Side-chain replacements in a minibinder against a flavodoxin-like protein

The target was a flavodoxin-like domain-containing protein from the leotiomyceta fungi, possibly a single domain of a larger chain. Its binding site combined helical surfaces with neighbouring loops.

Target sequence: MPILIAYATSHGSTREIADRIASRLHANGLAVDCRPVDHVFSVENYSAVILGSAVHGSRWLLDAQKFLDVEAMGLQMKPTWAFSVGMAPTVRGSKWVRDRAVRRESQDIKETISRKVPKVRDHHLFAGKADGLAMSGPMRCLWSCMGGRFGDYRDWNEIDEWADVIAKELKLEGI

Starting minibinder, 64 residues: STREQYEDQLHQFILRAELVAEYAEEFRRRRAAGEVSEADEEEYRRDARLNARELRRMARALSQ

A model of the two together, with the target as the first chain:
Amino acid sequence: MPILIAYATSHGSTREIADRIASRLHANGLAVDCRPVDHVFSVENYSAVILGSAVHGSRWLLDAQKFLDVEAMGLQMKPTWAFSVGMAPTVRGSKWVRDRAVRRESQDIKETISRKVPKVRDHHLFAGKADGLAMSGPMRCLWSCMGGRFGDYRDWNEIDEWADVIAKELKLEGI
Amino acid sequence: STREQYEDQLHQFILRAELVAEYAEEFRRRRAAGEVSEADEEEYRRDARLNARELRRMARALSQ
Repeated sequence: MPILIAYATSHGSTREIADRIASRLHANGLAVDCRPVDHVFSVENYSAVILGSAVHGSRWLLDAQKFLDVEAMGLQMKPTWAFSVGMAPTVRGSKWVRDRAVRRESQDIKETISRKVPKVRDHHLFAGKADGLAMSGPMRCLWSCMGGRFGDYRDWNEIDEWADVIAKELKLEGI
Repeated sequence: STREQYEDQLHQFILRAELVAEYAEEFRRRRAAGEVSEADEEEYRRDARLNARELRRMARALSQ
């Protein structure tokens, strides 16, 4: 049975991270099915699951929340990892405050996931991409005035390392 | 929606203000414990100025 990578995205940066994780698992000899959460009908036919979502207002997108609710029991029965993609790592200000914001947001999301799927193995929050062309004019203005930064802040080495750890764990379990 | 986006930004402002206060309190505890070097004091002063400036910027943006 393949590994499922299921994701929810607003503007594609989370999809690209999911695709990169899939590529790393493929490079490690694992069979992977990578698709949006709304194209997954059941987790039953997968040996493990990696579930990811973009983050708005410190919450996963609604589609990912619904998927988690519907599939909670099935996710409990198999190895499950989670990731988030957000812009907290990139907001202006001191490093101390930014790092703490990232940890707090990551921990809050993990606690929410763990209430529904107690056996989730890990949650990681990755920096994303803020594309000004994808935002409305008023939102661009508010984002910028609030200290938000535009650009691609994804750390592909961090993503690859996380995927490699998962791949190693899955191989040790005979998956 | 635009209202949800505004509410998200207000949430981020409140969270940032709370964290800046936590940083100040944590630094005061470290100082009282004798765990703060001169380099740490300089770093904290720089961080405090940055944090204050960004909080003012955020407050201004949200009041518009």

All structures and binding outcomes here were predicted by computation, and none was measured in an experiment. The binder's first helix ran from target Met139 and Leu142 to the target helix bearing Trp96, Val97, Arg100 and Arg104. Its second helix met the target loop around Ser94 and extended to target Cys145 and Met146. Each trial made one replacement in the parent sequence, meaning the best design up to that point, and was compared with it.

Valine in place of binder Leu19, in the first helix, was predicted to stabilize the complex. Leucine had rested against target Val97, Arg100 and Ala101, and valine kept these neighbours while adding Trp96. The shorter hydrophobic side chain may have let the helices settle together more comfortably, although contacts also shifted farther away, around target His56, Gly57 and Trp143. Val19 was carried forward.

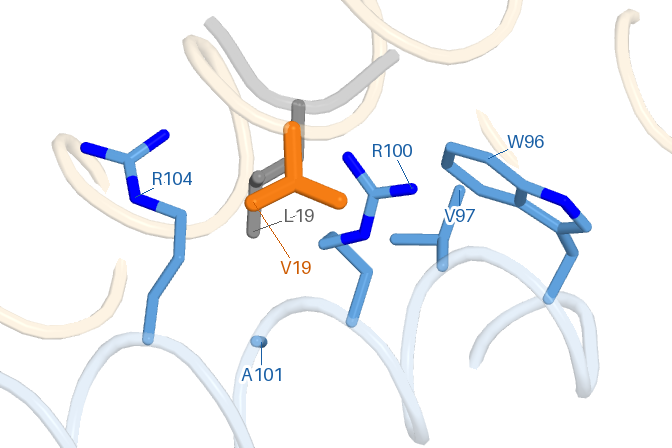
Valine (orange) in place of binder Leu19 (gray), with target Trp96, Val97, Arg100, Ala101 and Arg104 in blue. The close-ups each come from a single predicted structure, whose polar contacts are dashed; the text goes by what most predictions agree on, which may be fewer bonds.

Leucine in place of Gln12, also in the binder's first helix, left predicted stability about the same. Glutamine had lain against target Ala88, whereas leucine met Met87 and Trp143. Hydrogen bonds also formed from the binder's N-terminal end to target Ser136 and Met139, yet the new contacts brought no clear benefit. The parent sequence kept Gln12.

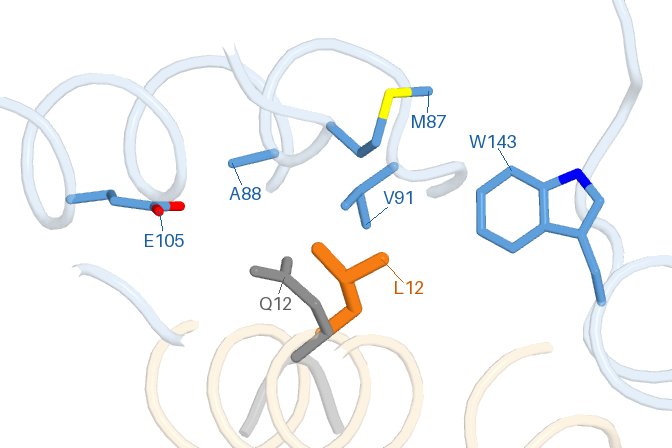
Leucine in place of binder Gln12, with target Met87, Ala88, Val91, Glu105 and Trp143.

Glutamine in place of binder Glu22 produced a large predicted loss. From the first helix, glutamate had formed salt bridges with target Arg100 and Arg104, while glutamine only brushed those arginines and Trp96. Because the two side chains are similar in size, the missing negative charge was the likely cause. A new salt bridge from binder Glu26 to target Arg100 did not compensate, and Glu22 stayed.

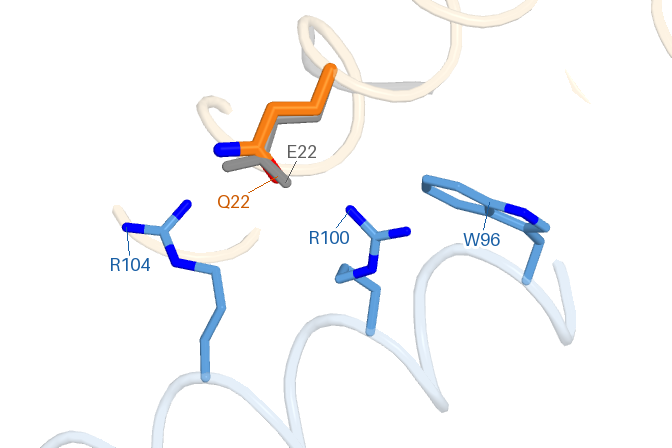
Glutamine in place of binder Glu22, with target Trp96, Arg100 and Arg104.

Aspartate in place of the adjacent binder residue, Tyr23, was predicted to destabilize the complex severely. The tyrosine ring had covered target Trp96 and Val97, but aspartate reached only Trp96, and binder Glu22 lost its salt bridge to target Arg100. A short, charged group that favors water was probably a poor match for this hydrophobic patch. The replacement was discarded.

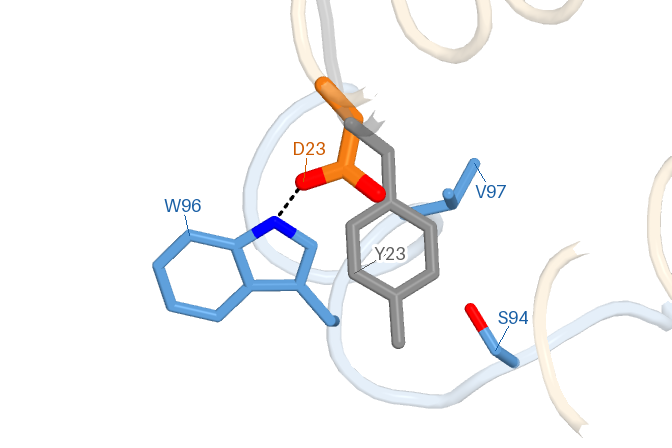
Aspartate in place of binder Tyr23, with target Ser94, Trp96 and Val97.

With valine in place of Glu18 in the binder's first helix, predicted stability was essentially unchanged. Glutamate's salt bridge with target Arg104 gave way to a glancing contact. That ion pair apparently contributed little overall, perhaps because binder Glu22 could also pair with Arg104. Glu18 remained in the parent sequence.

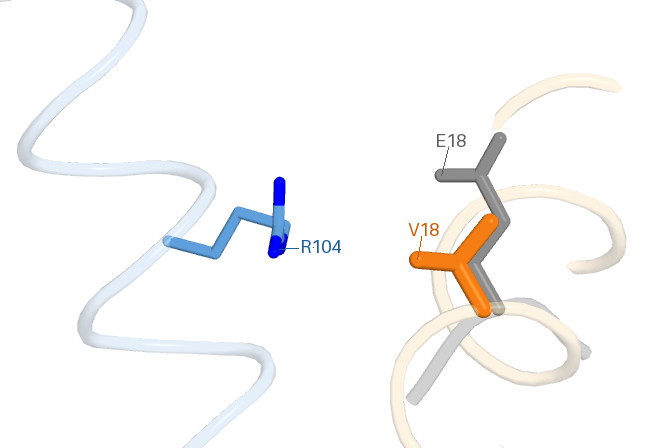
Valine in place of binder Glu18, with target Arg104.

In the binder's second helix, isoleucine in place of Leu50 gave neither a clear predicted gain nor a loss. Leucine had touched Gly93 and Ser94 in the target loop, and isoleucine touched only Gly93. The loop seemed to tolerate either hydrophobic shape, and Leu50 was retained.

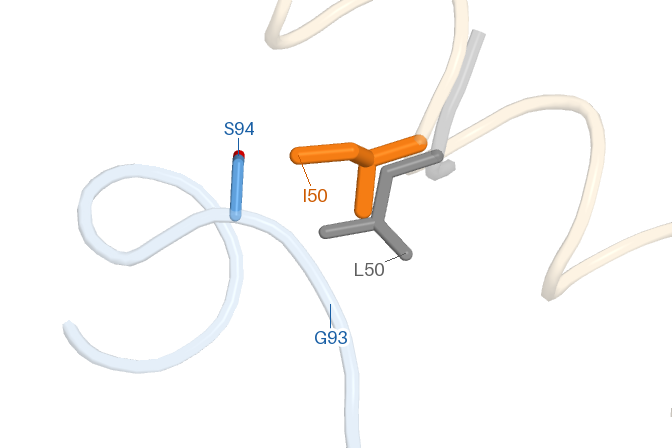
Isoleucine in place of binder Leu50, with target Gly93 and Ser94.

Tyrosine in place of Gln5, near the start of the binder's first helix, brought a predicted gain. Glutamine had leaned on target Met139, while tyrosine spanned both Met139 and Leu142. A broad aromatic ring plausibly covered these nonpolar side chains better than an amide could. Other contacts moved too, with binder Gln9 leaving target Trp143 and Met146, and binder Arg57 and Ala61 meeting Met146. Tyr5 joined Val19 in the parent sequence.

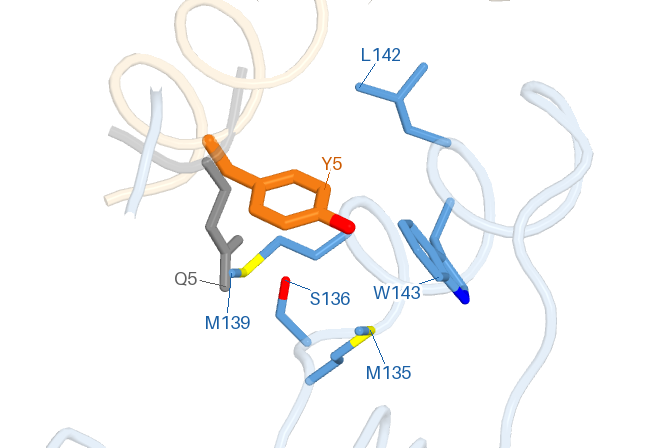
Tyrosine in place of binder Gln5, with target Met135, Ser136, Met139, Leu142 and Trp143.

Tryptophan in place of binder Glu18 was predicted to destabilize the complex greatly. It still lay against target Arg104 but could not form the salt bridge. Since valine had given up that bridge without evident cost, charge alone was an unlikely explanation. The bulky ring may instead have disturbed how the binder sat, consistent with lost contacts from binder Asp8 to target Gly57 and from binder Arg57 to target Met146. Glu18 was kept.

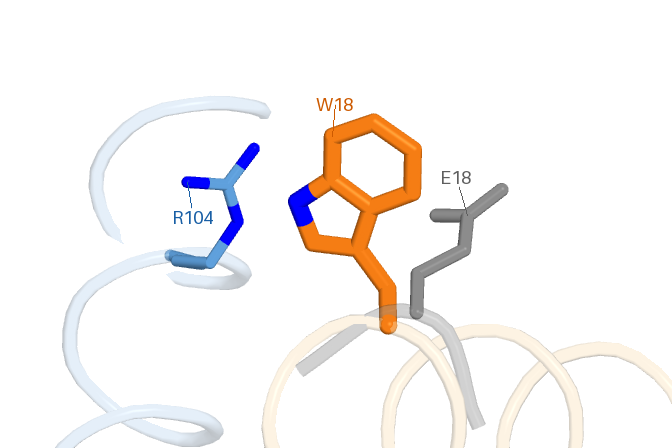
Tryptophan in place of binder Glu18, with target Arg104.

Glutamate in place of binder Tyr5 led to a predicted loss. It held on to target Met139 but not Leu142, which also lost contact with binder Tyr6. Farther along the helix, binder Arg16 exchanged its contact with target Val97 for a hydrogen bond to the Ala88 backbone. The result supported the idea that covering Leu142 mattered, and Tyr5 stayed.

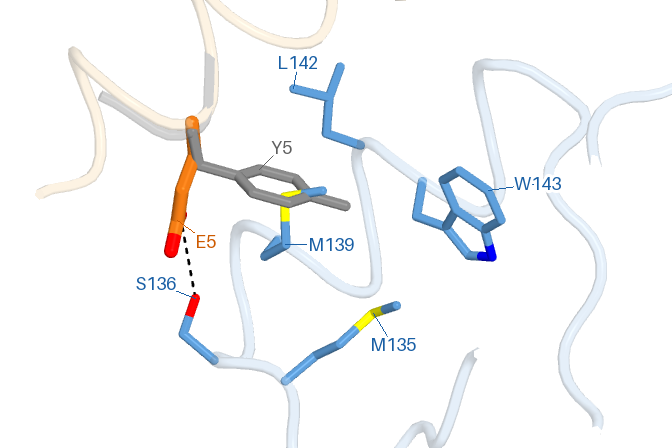
Glutamate in place of binder Tyr5, with target Met135, Ser136, Met139, Leu142 and Trp143.

Aspartate in place of binder Tyr23, tried now in the parent sequence containing Tyr5, again caused a large predicted loss. This time the ring's contacts with target Trp96 and Val97 both disappeared, and aspartate found no lasting partner. The salt bridge between binder Glu22 and target Arg100 broke once more, suggesting that the damage extended to the neighbouring position. Tyr23 was retained.

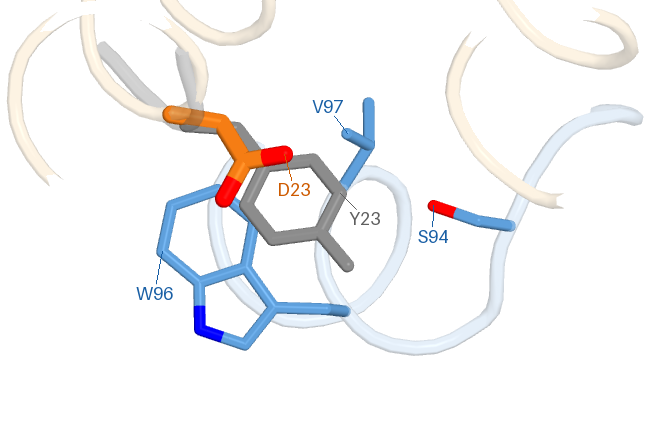
Aspartate in place of binder Tyr23, with target Ser94, Trp96 and Val97.

Aspartate in place of Asn51, in the binder's second helix, was predicted to stabilize the complex. Asparagine had hydrogen-bonded to the backbone and side chain of target Ser94 and touched Val97. Aspartate preserved all of this and also nestled against Ser94. A carboxylate is a strong hydrogen-bond acceptor, which may have suited the loop. Salt bridges also appeared from binder Asp8 to target Arg59 and from binder Glu26 to target Arg100, so the benefit may not have been entirely local. Asp51 entered the parent sequence.

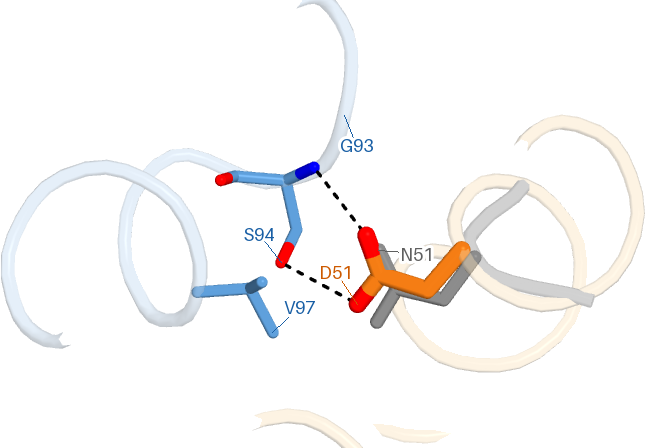
Aspartate in place of binder Asn51, with target Gly93, Ser94 and Val97.

Phenylalanine in place of binder Gln12 made no appreciable difference to predicted stability. In this parent sequence, glutamine only grazed target Gly57, Ser58, Ala88 and Glu105, whereas the ring sat against Ala88 and Val91. As with leucine, adding hydrophobic contact here was not enough to improve the design, and the replacement was not kept.

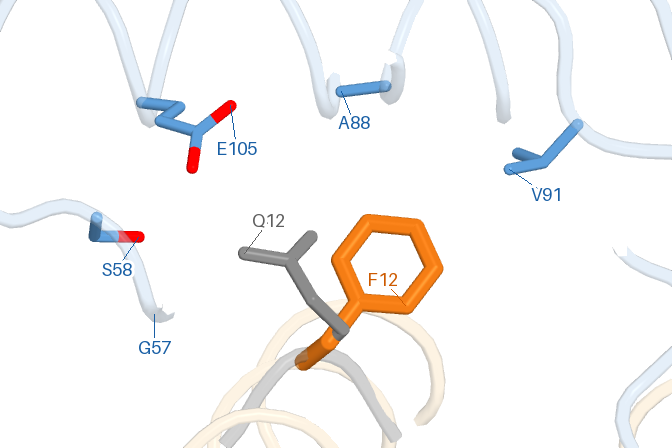
Phenylalanine in place of binder Gln12, with target Gly57, Ser58, Ala88, Val91 and Glu105.

Serine in place of Leu62, near the end of the binder's second helix, was predicted to destabilize the complex. Leucine had pressed against target Met146, while the small, polar serine made no persistent contact with the target. Binder Tyr5 also shifted from target Met139 and Leu142 to Met135. Removing the leucine seemed to loosen the hydrophobic packing at this end of the interface, and Leu62 stayed.

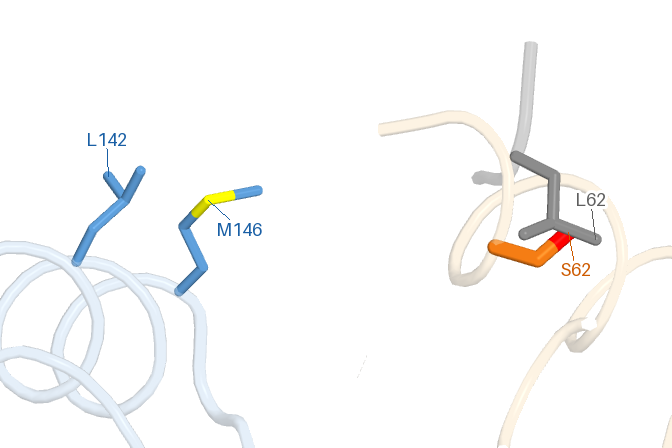
Serine in place of binder Leu62, with target Leu142 and Met146.

Isoleucine in place of binder Leu62 also gave a predicted loss. Both side chains touched target Met146, and the first helix even added contacts with target Ala101 and Trp96, so the contacts did not explain the result. Isoleucine branches closer to the backbone and favors helices less than leucine does, which may have mattered. The parent sequence was unchanged.

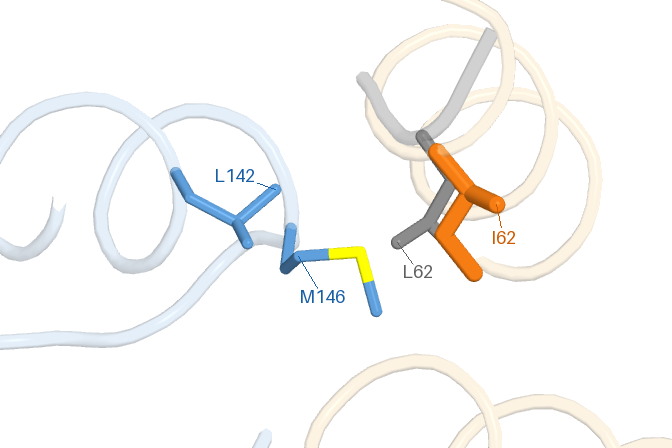
Isoleucine in place of binder Leu62, with target Leu142 and Met146.

Phenylalanine in place of binder Tyr23 was predicted to be roughly neutral. Its ring covered target Trp96 and Val97 as tyrosine's had, implying that the hydroxyl was dispensable. Binder Glu26 traded its salt bridge with target Arg100 for contact with Trp96 at no evident net cost. The parent sequence kept tyrosine.

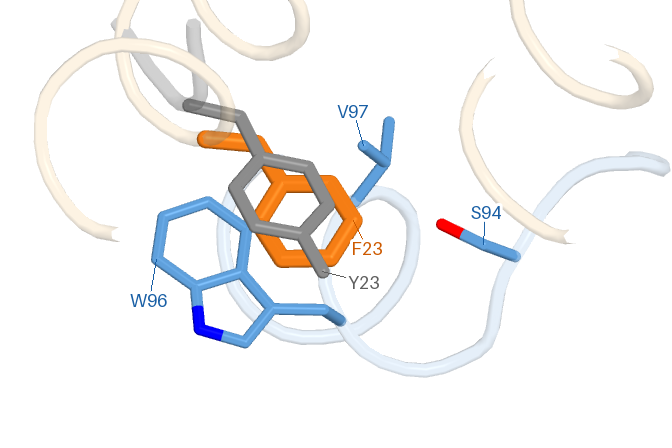
Phenylalanine in place of binder Tyr23, with target Ser94, Trp96 and Val97.

Valine in place of binder Tyr5 resulted in a predicted loss. Like glutamine and glutamate, it reached target Met139 but not Leu142, and binder Asp8 also lost its salt bridge to target Arg59. Hydrophobic character alone appeared insufficient without the reach of the ring. The replacement was dropped.

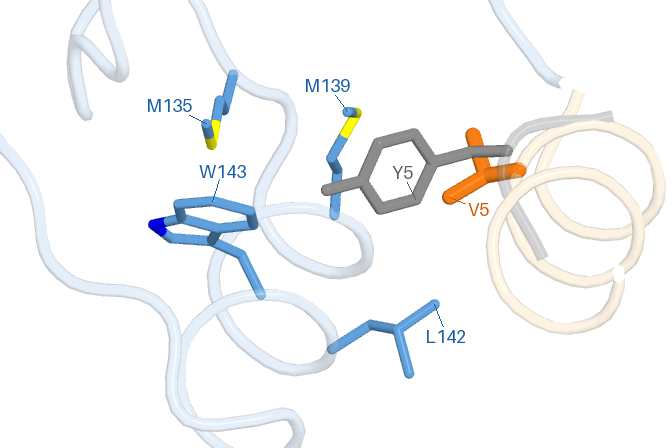
Valine in place of binder Tyr5, with target Met135, Met139, Leu142 and Trp143.

The best design overall carried tyrosine in place of Gln5, valine in place of Leu19 and aspartate in place of Asn51. Together they gave a large predicted gain over the starting binder, and the interface was modelled with confidence.

Final sequence: STREYYEDQLHQFILRAEVVAEYAEEFRRRRAAGEVSEADEEEYRRDARLDARELRRMARALSQ

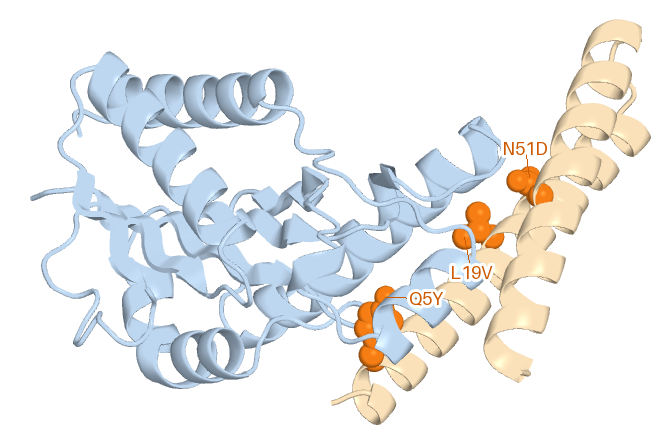
The whole final complex, with the target in pale blue, the binder in pale orange and the side chains that differ from the start as orange spheres.

Against this target, the predictions favored well-fitted cover for two hydrophobic patches. At target Met139, Leu142 and Met146, that meant a side chain at binder position 5 large enough to reach Leu142, as tyrosine did, and leucine at position 62. Around target Trp96 and Val97, it meant a compact valine at binder position 19 and an aromatic ring, either tyrosine or phenylalanine, at position 23. The predictions also favored acidic side chains at particular binder positions: glutamate at 22, facing target Arg100, and aspartate at 51, hydrogen-bonded to target Ser94.

Binder positions 12 and 50 tolerated the hydrophobic replacements tried, and position 18 accepted valine, but none of these offered a predicted gain. The predictions argued against neutralizing position 22, putting aspartate at 23 or a bulky tryptophan at 18, trading the ring at 5 for a smaller side chain, and replacing Leu62 with serine or even the closely related isoleucine.